Side-chain swaps in a minibinder against a minor tail protein

The target is the minor tail protein from Ruthgordonvirinae: MTDSDQADAVDEVQDDTPHPLTDSVYGEVDDEGREVVIAPDDSLAYIGQRLMDIEVAIYRAPVQIAKARDAESVAQDRLDEAKAHALARVKAAAKLTVPEAEAKVFLATRDERRALAVATARYEYAKDVNRSLDREKDALQTRSANLRAQANLAGRGGA

The starting minibinder, which is the first reference: MAEELYRMSPEEFLRILKEYGRKHGNKAAFRFAAFMEHRPGISVQQLVDDLLFKIDDEELERIAEFARQ

The two are predicted to dock like this:
């Protein structure tokens, strides 16, 4: 019995380089403990496995993004607190112009400023990964539909 | 704490991650390590950030414990 529900294949290929989390090459361990690298192919089974792996990453992405956003918020709060403490110390130690006080506070908060910059970069990275996963998922779904359509045509021809 | 992982070279981290995946049957960790071995110039921090899209923090702590052995 042949089911011909393949009909809606769309041959749209995005030119973006896949993110490392979406790469089509991966390894397995055989029964003897040897590593093997599984090269990508165009089989429906391979594409199905790739889609499952990507779905796991998509599922985890909101948690990773939320954690990174939280870490950025904490780093910002710590910087704000460090600025307040540094300003109080600077004002207590000397009479300074506003620019002089700001310069001393800036130097005194170097560690907190670096921590915020790192947290911001990691938050932006997590969002970038999430967008790449969506693109790869769409591409794999299109390839799957195309392969199903091809298989249906070949089956009709060869049956 | 997974802090000791960041003291490793990327190559050492990936070797340990692959051994962990093999020994504990964690295919996601094994596949990730096998793929990333061919991607030069990636720091351990970025490797861990990427890995956490595939495993949770508790698994990462288990990997850190494995590395101490």
């Amino acid at each position: 019995m042949t089911d011909s529900d393949q009909a809606d294949a769309v041959d749209e290929v995005q030119d973006d380089t896949p993110h490392p989390l979406t790469d089509s090459v991966y390894g397995e361990v055989d029964d003897e403990g040897r590593e093997v690298v599984i090269a990508p192919d165009d089989s429906l089974a391979y594409i199905g496995q790739r889609l499952m792996d990507i779905e796991v990453a998509i599922y985890r992405a909101p948690v990773q993004i939320a954690k990174a956003r939280d870490a950025e918020s904490v780093a910002q709060d710590r910087l704000d607190e460090a600025k307040a403490h540094a300003l109080a110390r600077v004002k207590a130690a000397a009479k300074l112009t506003v620019p002089e006080a700001e310069a001393k506070v800036f130097l005194a908060t170097r560690d907190e400023r670096r921590a915020l910059a790192v947290a911001t970069a990691r938050y932006e990275y997590a969002k970038d990964v999430n967008r790449s996963l969506d693109r790869e998922k769409d591409a794999l779904q299109t390839r799957s539909a195309n392969l199903r359509a091809q298989a249906n045509l070949a089956g009709r021809g060869g049956a | 704490m997974a802090e000791e992982l960041y003291r490793m070279s990327p190559e050492e981290f990936l070797r340990i991650l692959k051994e962990y995946g093999r020994k504990h049957g964690n295919k996601a960790a094994f596949r990730f390590a096998a793929f990333m071995e061919h991607r030069p110039g990636i720091s351990v921090q970025q490797l861990v950030d990427d890995l956490l899209f595939k495993i949770d923090d508790e698994e990462l702590e288990r990997i850190a414990e494995f590395a101490r052995q």

All structures and outcomes here are computed predictions, and none has been verified by measurement.

Is Lys54Gln predicted to make a better binder, a worse one or an equivalent one? A worse one. Lys54, in the binder's fourth helix, only grazes target Leu21, Val56 and Arg60. Glutamine keeps a polar tip but drops the positive charge, and the variant cannot be placed reliably on the target. Such light contacts do not explain the loss.

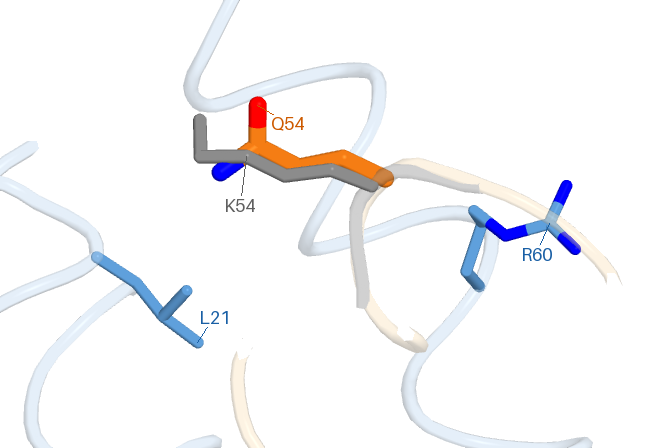
Lys54Gln laid onto the reference pose near target Leu21 and Arg60, with the old side chain gray, the new one orange and target residues blue. These views use one predicted model apiece and draw its polar contacts as dashes; some don't hold up in repeat predictions, and the text doesn't count them.

Which direction does predicted binding move with Gln45Trp and Leu52Asp together? Downward. Both sit in the binder's fourth helix, where Gln45 rests against target Arg122 and the backbone of Leu52 hydrogen-bonds to target Arg60 and Gln64. One swap adds a bulky ring and the other turns a hydrophobic side chain into an acid. No dependable bound arrangement emerges, and either swap could be responsible.

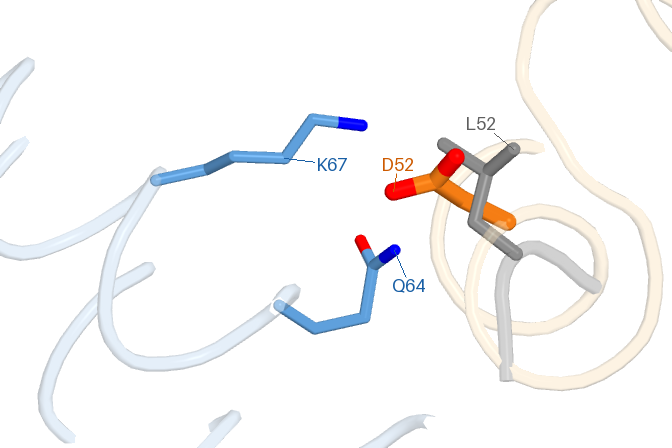
Leu52Asp laid onto the reference pose, with target Gln64 and Lys67.

Is the Lys54Phe variant expected to retain less affinity than the reference? Yes, it retains less. A rigid, wholly nonpolar ring replaces the flexible lysine that brushes target Leu21, Val56 and Arg60, and the binder's position becomes uncertain. Neither glutamine nor phenylalanine stands in for lysine in the starting design, though the contacts do not reveal why.

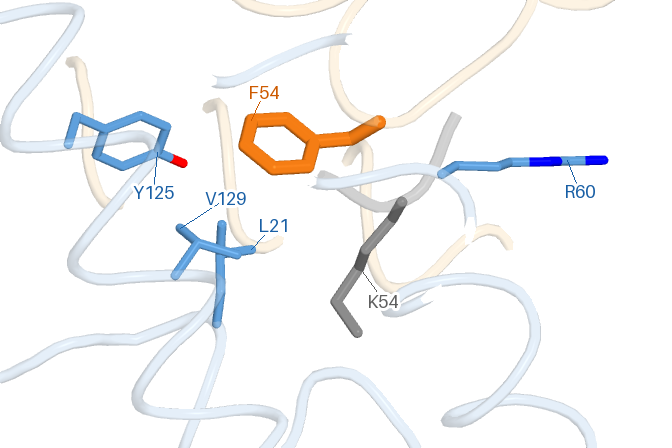
Lys54Phe with target Leu21, Arg60, Tyr125 and Val129.

How does modelled binding shift, if at all, with Leu52Phe? It shifts downward. Binder Leu52 reaches target Arg60 and Gln64 through its backbone, which phenylalanine could in principle do too, yet the variant has no convincing fit. The side chain may help seat this part of the fourth helix, a job for which the larger ring could be poorly shaped.

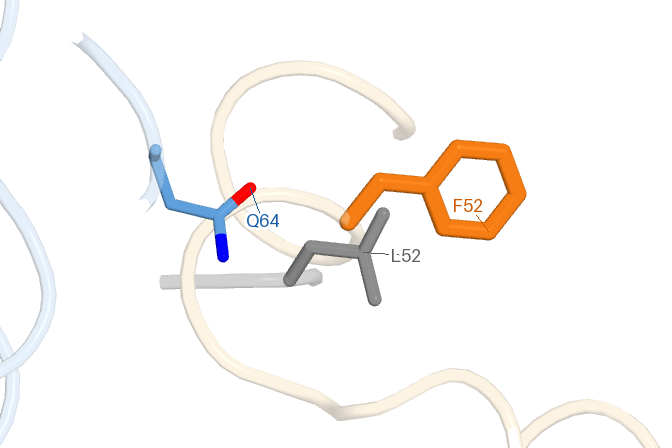
Leu52Phe laid onto the reference pose beside target Gln64.

Is Arg31Met predicted to bind worse than the reference? No, they are comparable, and the reference stays. Arg31, in the binder's third helix, lies against target Tyr26 and Gly27 and forms a salt bridge with target Asp53. Methionine, long but uncharged, preserves the packing and gives up the bridge. That charge pair therefore seems dispensable.

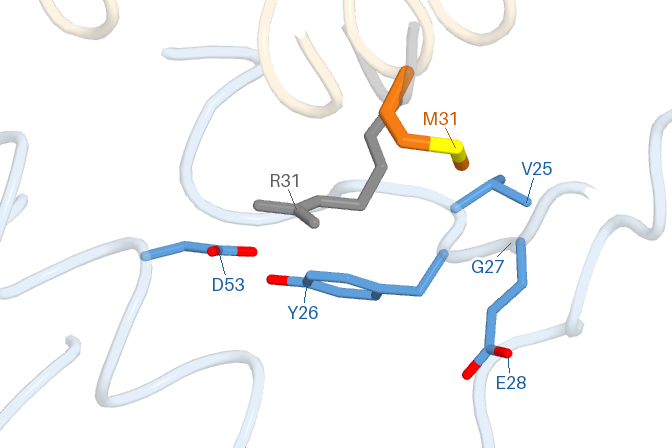
Arg31Met with target Val25, Tyr26, Gly27, Glu28 and Asp53.

Would Arg39His tighten or loosen the predicted grip on the target? Loosen it. Arg39 sits in a binder loop and makes only glancing contact with target Pro20. Histidine is shorter and mostly neutral, and with it the binder finds no clear placement. Lost reach or charge may matter, but that faint contact cannot account for the outcome.

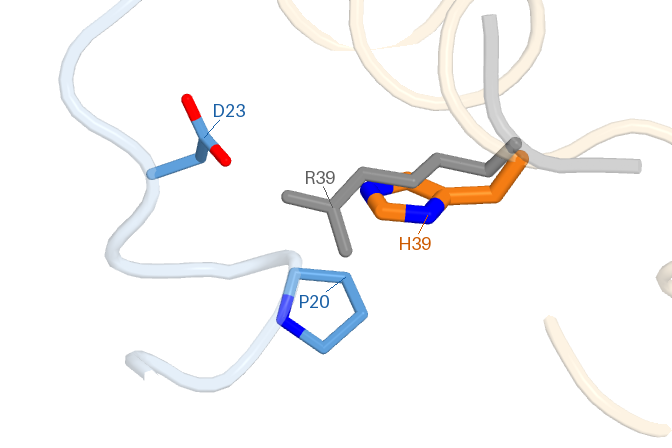
Arg39His laid onto the reference pose near target Pro20 and Asp23.

How does Phe53His rate in the predictions: better binder, worse binder or equivalent? Worse binder. Phe53 extends from the binder's fourth helix into a largely nonpolar pocket lined by target Leu21, Ala57, Ala61, Gln64, Ala126 and Val129. The histidine variant cannot be docked with confidence. Its smaller, more polar ring probably fills the pocket less well and costs more to take out of water.

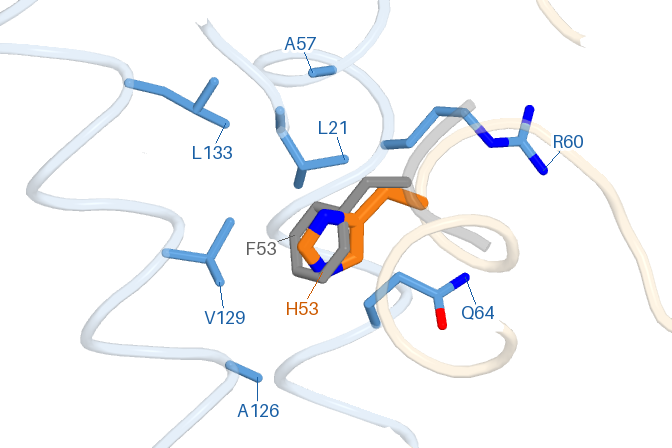
Phe53His laid onto the reference pose among target Leu21, Ala57, Arg60, Gln64, Ala126, Val129 and Leu133.

Which way does computed binding move with Phe32Leu? Downward. Phe32, in the binder's third helix, has no lasting contact with the target, yet the smaller leucine leaves the complex poorly defined. The contacts offer no explanation, although the ring might support the binder's own fold.

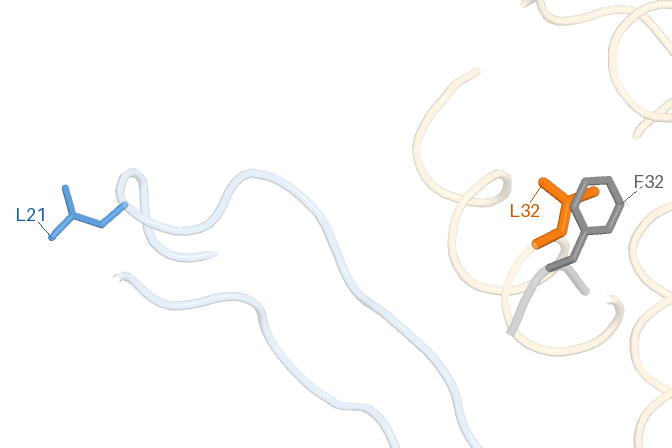
Phe32Leu with target Leu21.

Does Asp57Tyr retain less predicted affinity than the reference? Yes, it retains less. Asp57, in the binder's fifth helix, forms a salt bridge with target Lys67. Tyrosine replaces the compact acid with a large neutral ring, and no reliable complex results. Losing the charge pair is a plausible cause, as is the added bulk.

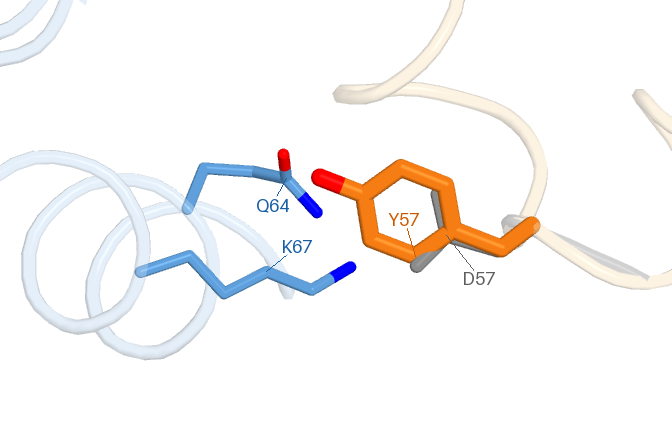
Asp57Tyr laid onto the reference pose beside target Gln64 and Lys67.

Can you tell how predicted binding shifts with Arg31Gly and Phe35Gln together? It shifts upward, and this variant replaces the starting design as the reference. Both swaps are in the binder's third helix. Glycine gives up the arginine's packing against target Tyr26 and Gly27 and its bridge to target Asp53, keeping no consistent contact. At position 35, phenylalanine lies against target Asp23 and Val25, whereas glutamine keeps the Asp23 contact and hydrogen-bonds to the backbone of target Pro20. A polar group may suit that target loop better, but the trial does not separate the two swaps.

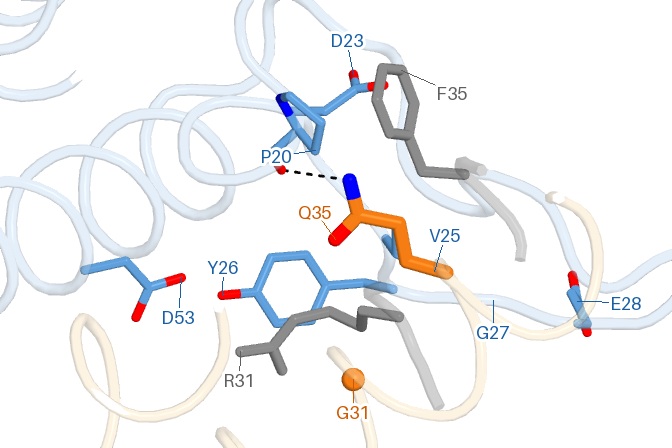
Arg31Gly and Phe35Gln with target Pro20, Asp23, Val25, Tyr26, Gly27, Glu28 and Asp53.

Is Ala34Val expected to be worse at binding than the reference? No, they are about level, so alanine stays. Ala34, in the binder's third helix, does not touch the target consistently. The branched valine reaches target Gly27, but this small added contact brings no evident benefit.

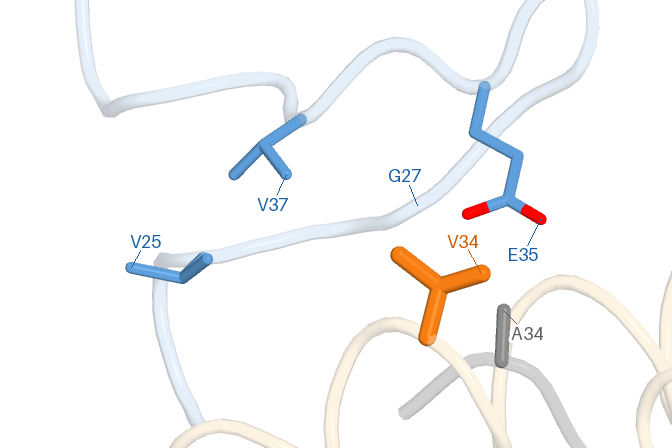
Ala34Val with target Val25, Gly27, Glu35 and Val37.

Would Asp49Ile tighten or loosen the modelled grip? Tighten it, and the swap joins the reference. Asp49, in the binder's fourth helix, forms a salt bridge with target Arg122. Isoleucine instead nestles against target Arg122, Tyr125 and Ala126. An arginine's carbon stem, a tyrosine ring and an alanine methyl offer nonpolar surface, and covering it is probably worth more than the charge pair.

Other contacts change too. Binder Glu3 now bridges to target Arg122, binder Tyr6 leans on the same arginine, and binder Phe53 reaches target Leu133. Binder Phe53 and Lys54 leave target Leu21, and binder Gln35 loses its bond to target Pro20.

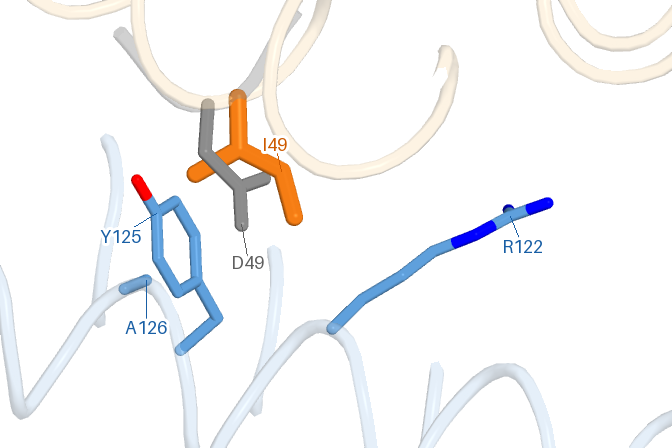
Asp49Ile with target Arg122, Tyr125 and Ala126, the old binder laid onto the new pose.

Does Glu3Gln give a better, worse or equivalent binder in the predictions? A far worse one. Glutamine is nearly the same shape as Glu3, in the binder's first helix, but lacks its charge. The salt bridge to target Arg122 disappears with no stable contact in its place. Elsewhere, binder Arg22 loses its bridge to target Glu35, which now lies near the like-charged binder Glu37. A backbone hydrogen bond between binder Gly31 and target Gly27 also goes, as does the packing of binder Asp57 against target Lys67. The large drop may reflect these changes combined.

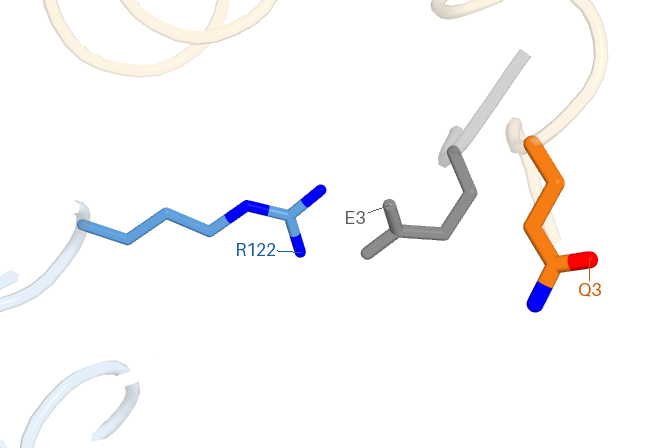
Glu3Gln with target Arg122.

Which direction does expected binding take with Arg39Glu and Phe53Tyr together? Steeply downward. Binder Arg39 has no persistent target contact in this reference, while binder Phe53 is surrounded by target Ala57, Ala61, Gln64, Ala126, Val129, Asn130 and Leu133. The swaps reverse the loop residue's charge and add a hydroxyl to the ring, leaving no trustworthy placement. A hydroxyl could be costly to bury in that pocket, but the charge reversal could also be to blame.

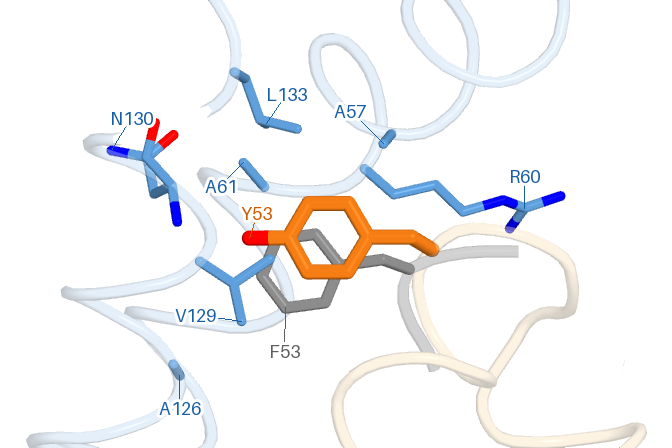
Phe53Tyr laid onto the reference pose among target Ala57, Arg60, Ala61, Ala126, Val129, Asn130 and Leu133.

Does Lys54Tyr retain less computed affinity than the reference? No, it holds more and becomes the reference. Binder Lys54 at this stage makes a backbone hydrogen bond to target Arg60. Tyrosine lies against target Asp53 and Ala57, and the binder shifts on the target. Binder Gln35 gains a hydrogen bond to target Arg50, binder Asp50 meets target Val129, and the backbone of binder Phe53 bonds to target Arg60. Binder Glu3 and Tyr6 let go of target Arg122, and binder Lys18 loses its bridge to target Glu35.

A ring with a polar tip may suit this partly charged surface. However, phenylalanine was tried here before the other accepted swaps, so the contrast with it cannot be credited to the hydroxyl alone.

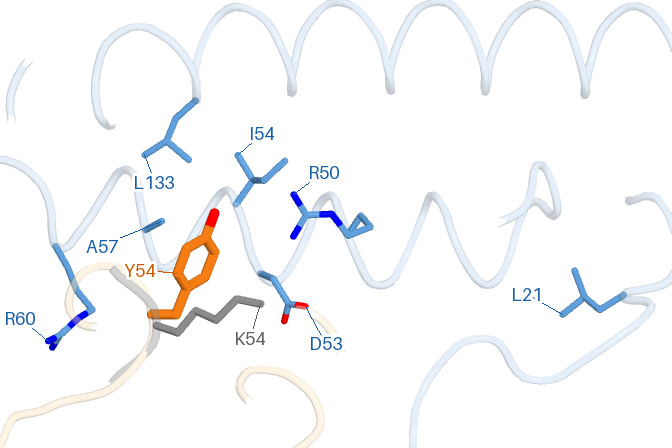
Lys54Tyr with target Leu21, Arg50, Asp53, Ile54, Ala57, Arg60 and Leu133.

How does predicted binding shift, if at all, with Gln35Asp? It shifts upward, and the swap is carried forward. Binder Gln35 hydrogen-bonds to target Arg50, and the negatively charged aspartate turns that link into a salt bridge, a likely source of the gain. Binder Lys27 also settles against target Gln49, and binder Arg39 pairs with target Glu136. In exchange, binder Arg22 parts from target Glu35 and binder Asp50 loses its hydrogen bond to target Tyr125.

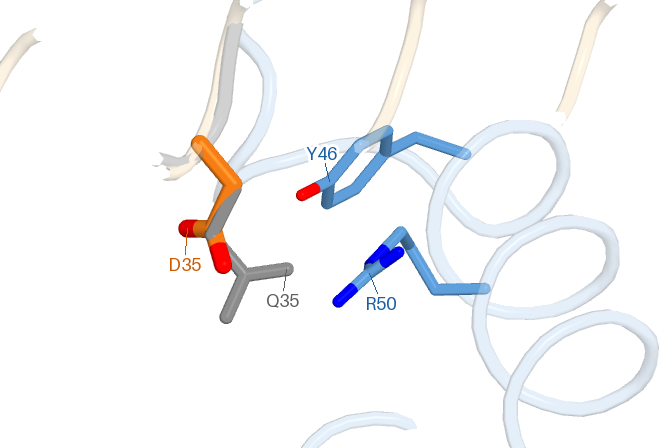
Gln35Asp with target Tyr46 and Arg50, the old binder laid onto the new pose.

Is Ile49Asp predicted to be worse at binding than the reference? Yes, far worse, so isoleucine stays. Restoring the original aspartate removes the hydrophobic side chain covering target Arg122, Tyr125 and Ala126, and the binder no longer has a well-defined place on the target. The exchange favors isoleucine in both directions, which supports the inference that this patch rewards nonpolar packing.

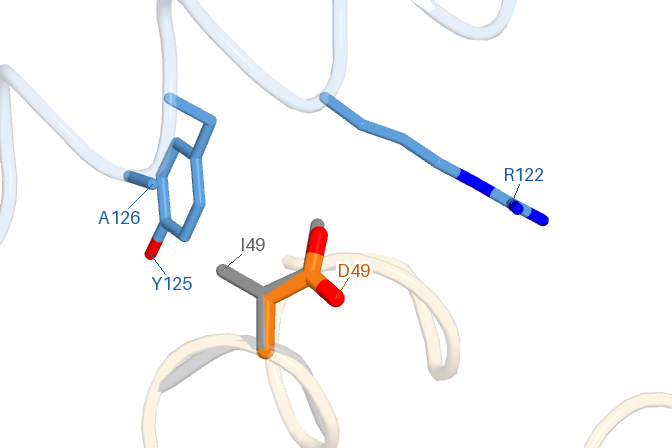
Ile49Asp laid onto the reference pose beside target Arg122, Tyr125 and Ala126.

The best design overall carries Arg31Gly, Phe35Asp, Asp49Ile and Lys54Tyr. It is predicted to bind far better than the start, with a confidently modelled interface. Its sequence: MAEELYRMSPEEFLRILKEYGRKHGNKAAFGFAADMEHRPGISVQQLVIDLLFYIDDEELERIAEFARQ

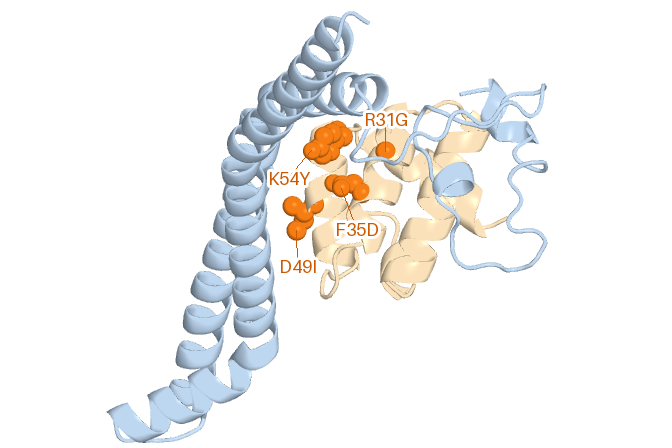
The whole final complex, with the target pale blue, the binder pale orange and the side chains that differ from the start as orange spheres.

What does this target want from a binder? The predictions favor a hydrophobic face on the binder's fourth helix, set against the target's helices. Phenylalanine at binder position 53 fills the pocket around target Ala57, Ala61, Ala126, Val129 and Leu133. Isoleucine at 49 covers target Arg122, Tyr125 and Ala126, and tyrosine at 54 lies on target Asp53, Ile54 and Ala57. The backbones of binder residues 52, 53 and 55 hydrogen-bond to target Arg60, with leucine the preferred side chain among those tried at 52.

Around that core, the predictions favor complementary charges: binder Asp35 with target Arg50, binder Arg39 with target Glu136, and binder Asp57 with target Lys67. Binder Lys27 and Phe30 add packing along the target loop from Ser24 to Tyr26, though neither was varied, and binder position 31 appears to need no charge.

The predictions argue against an acid at binder position 49, a more polar ring at 53, shrinking Phe32, or removing the charges at 39 and 57. They also favor judging each salt bridge in its setting: neutralizing binder Glu3 is very costly in one reference, yet its bridge is absent from the best design.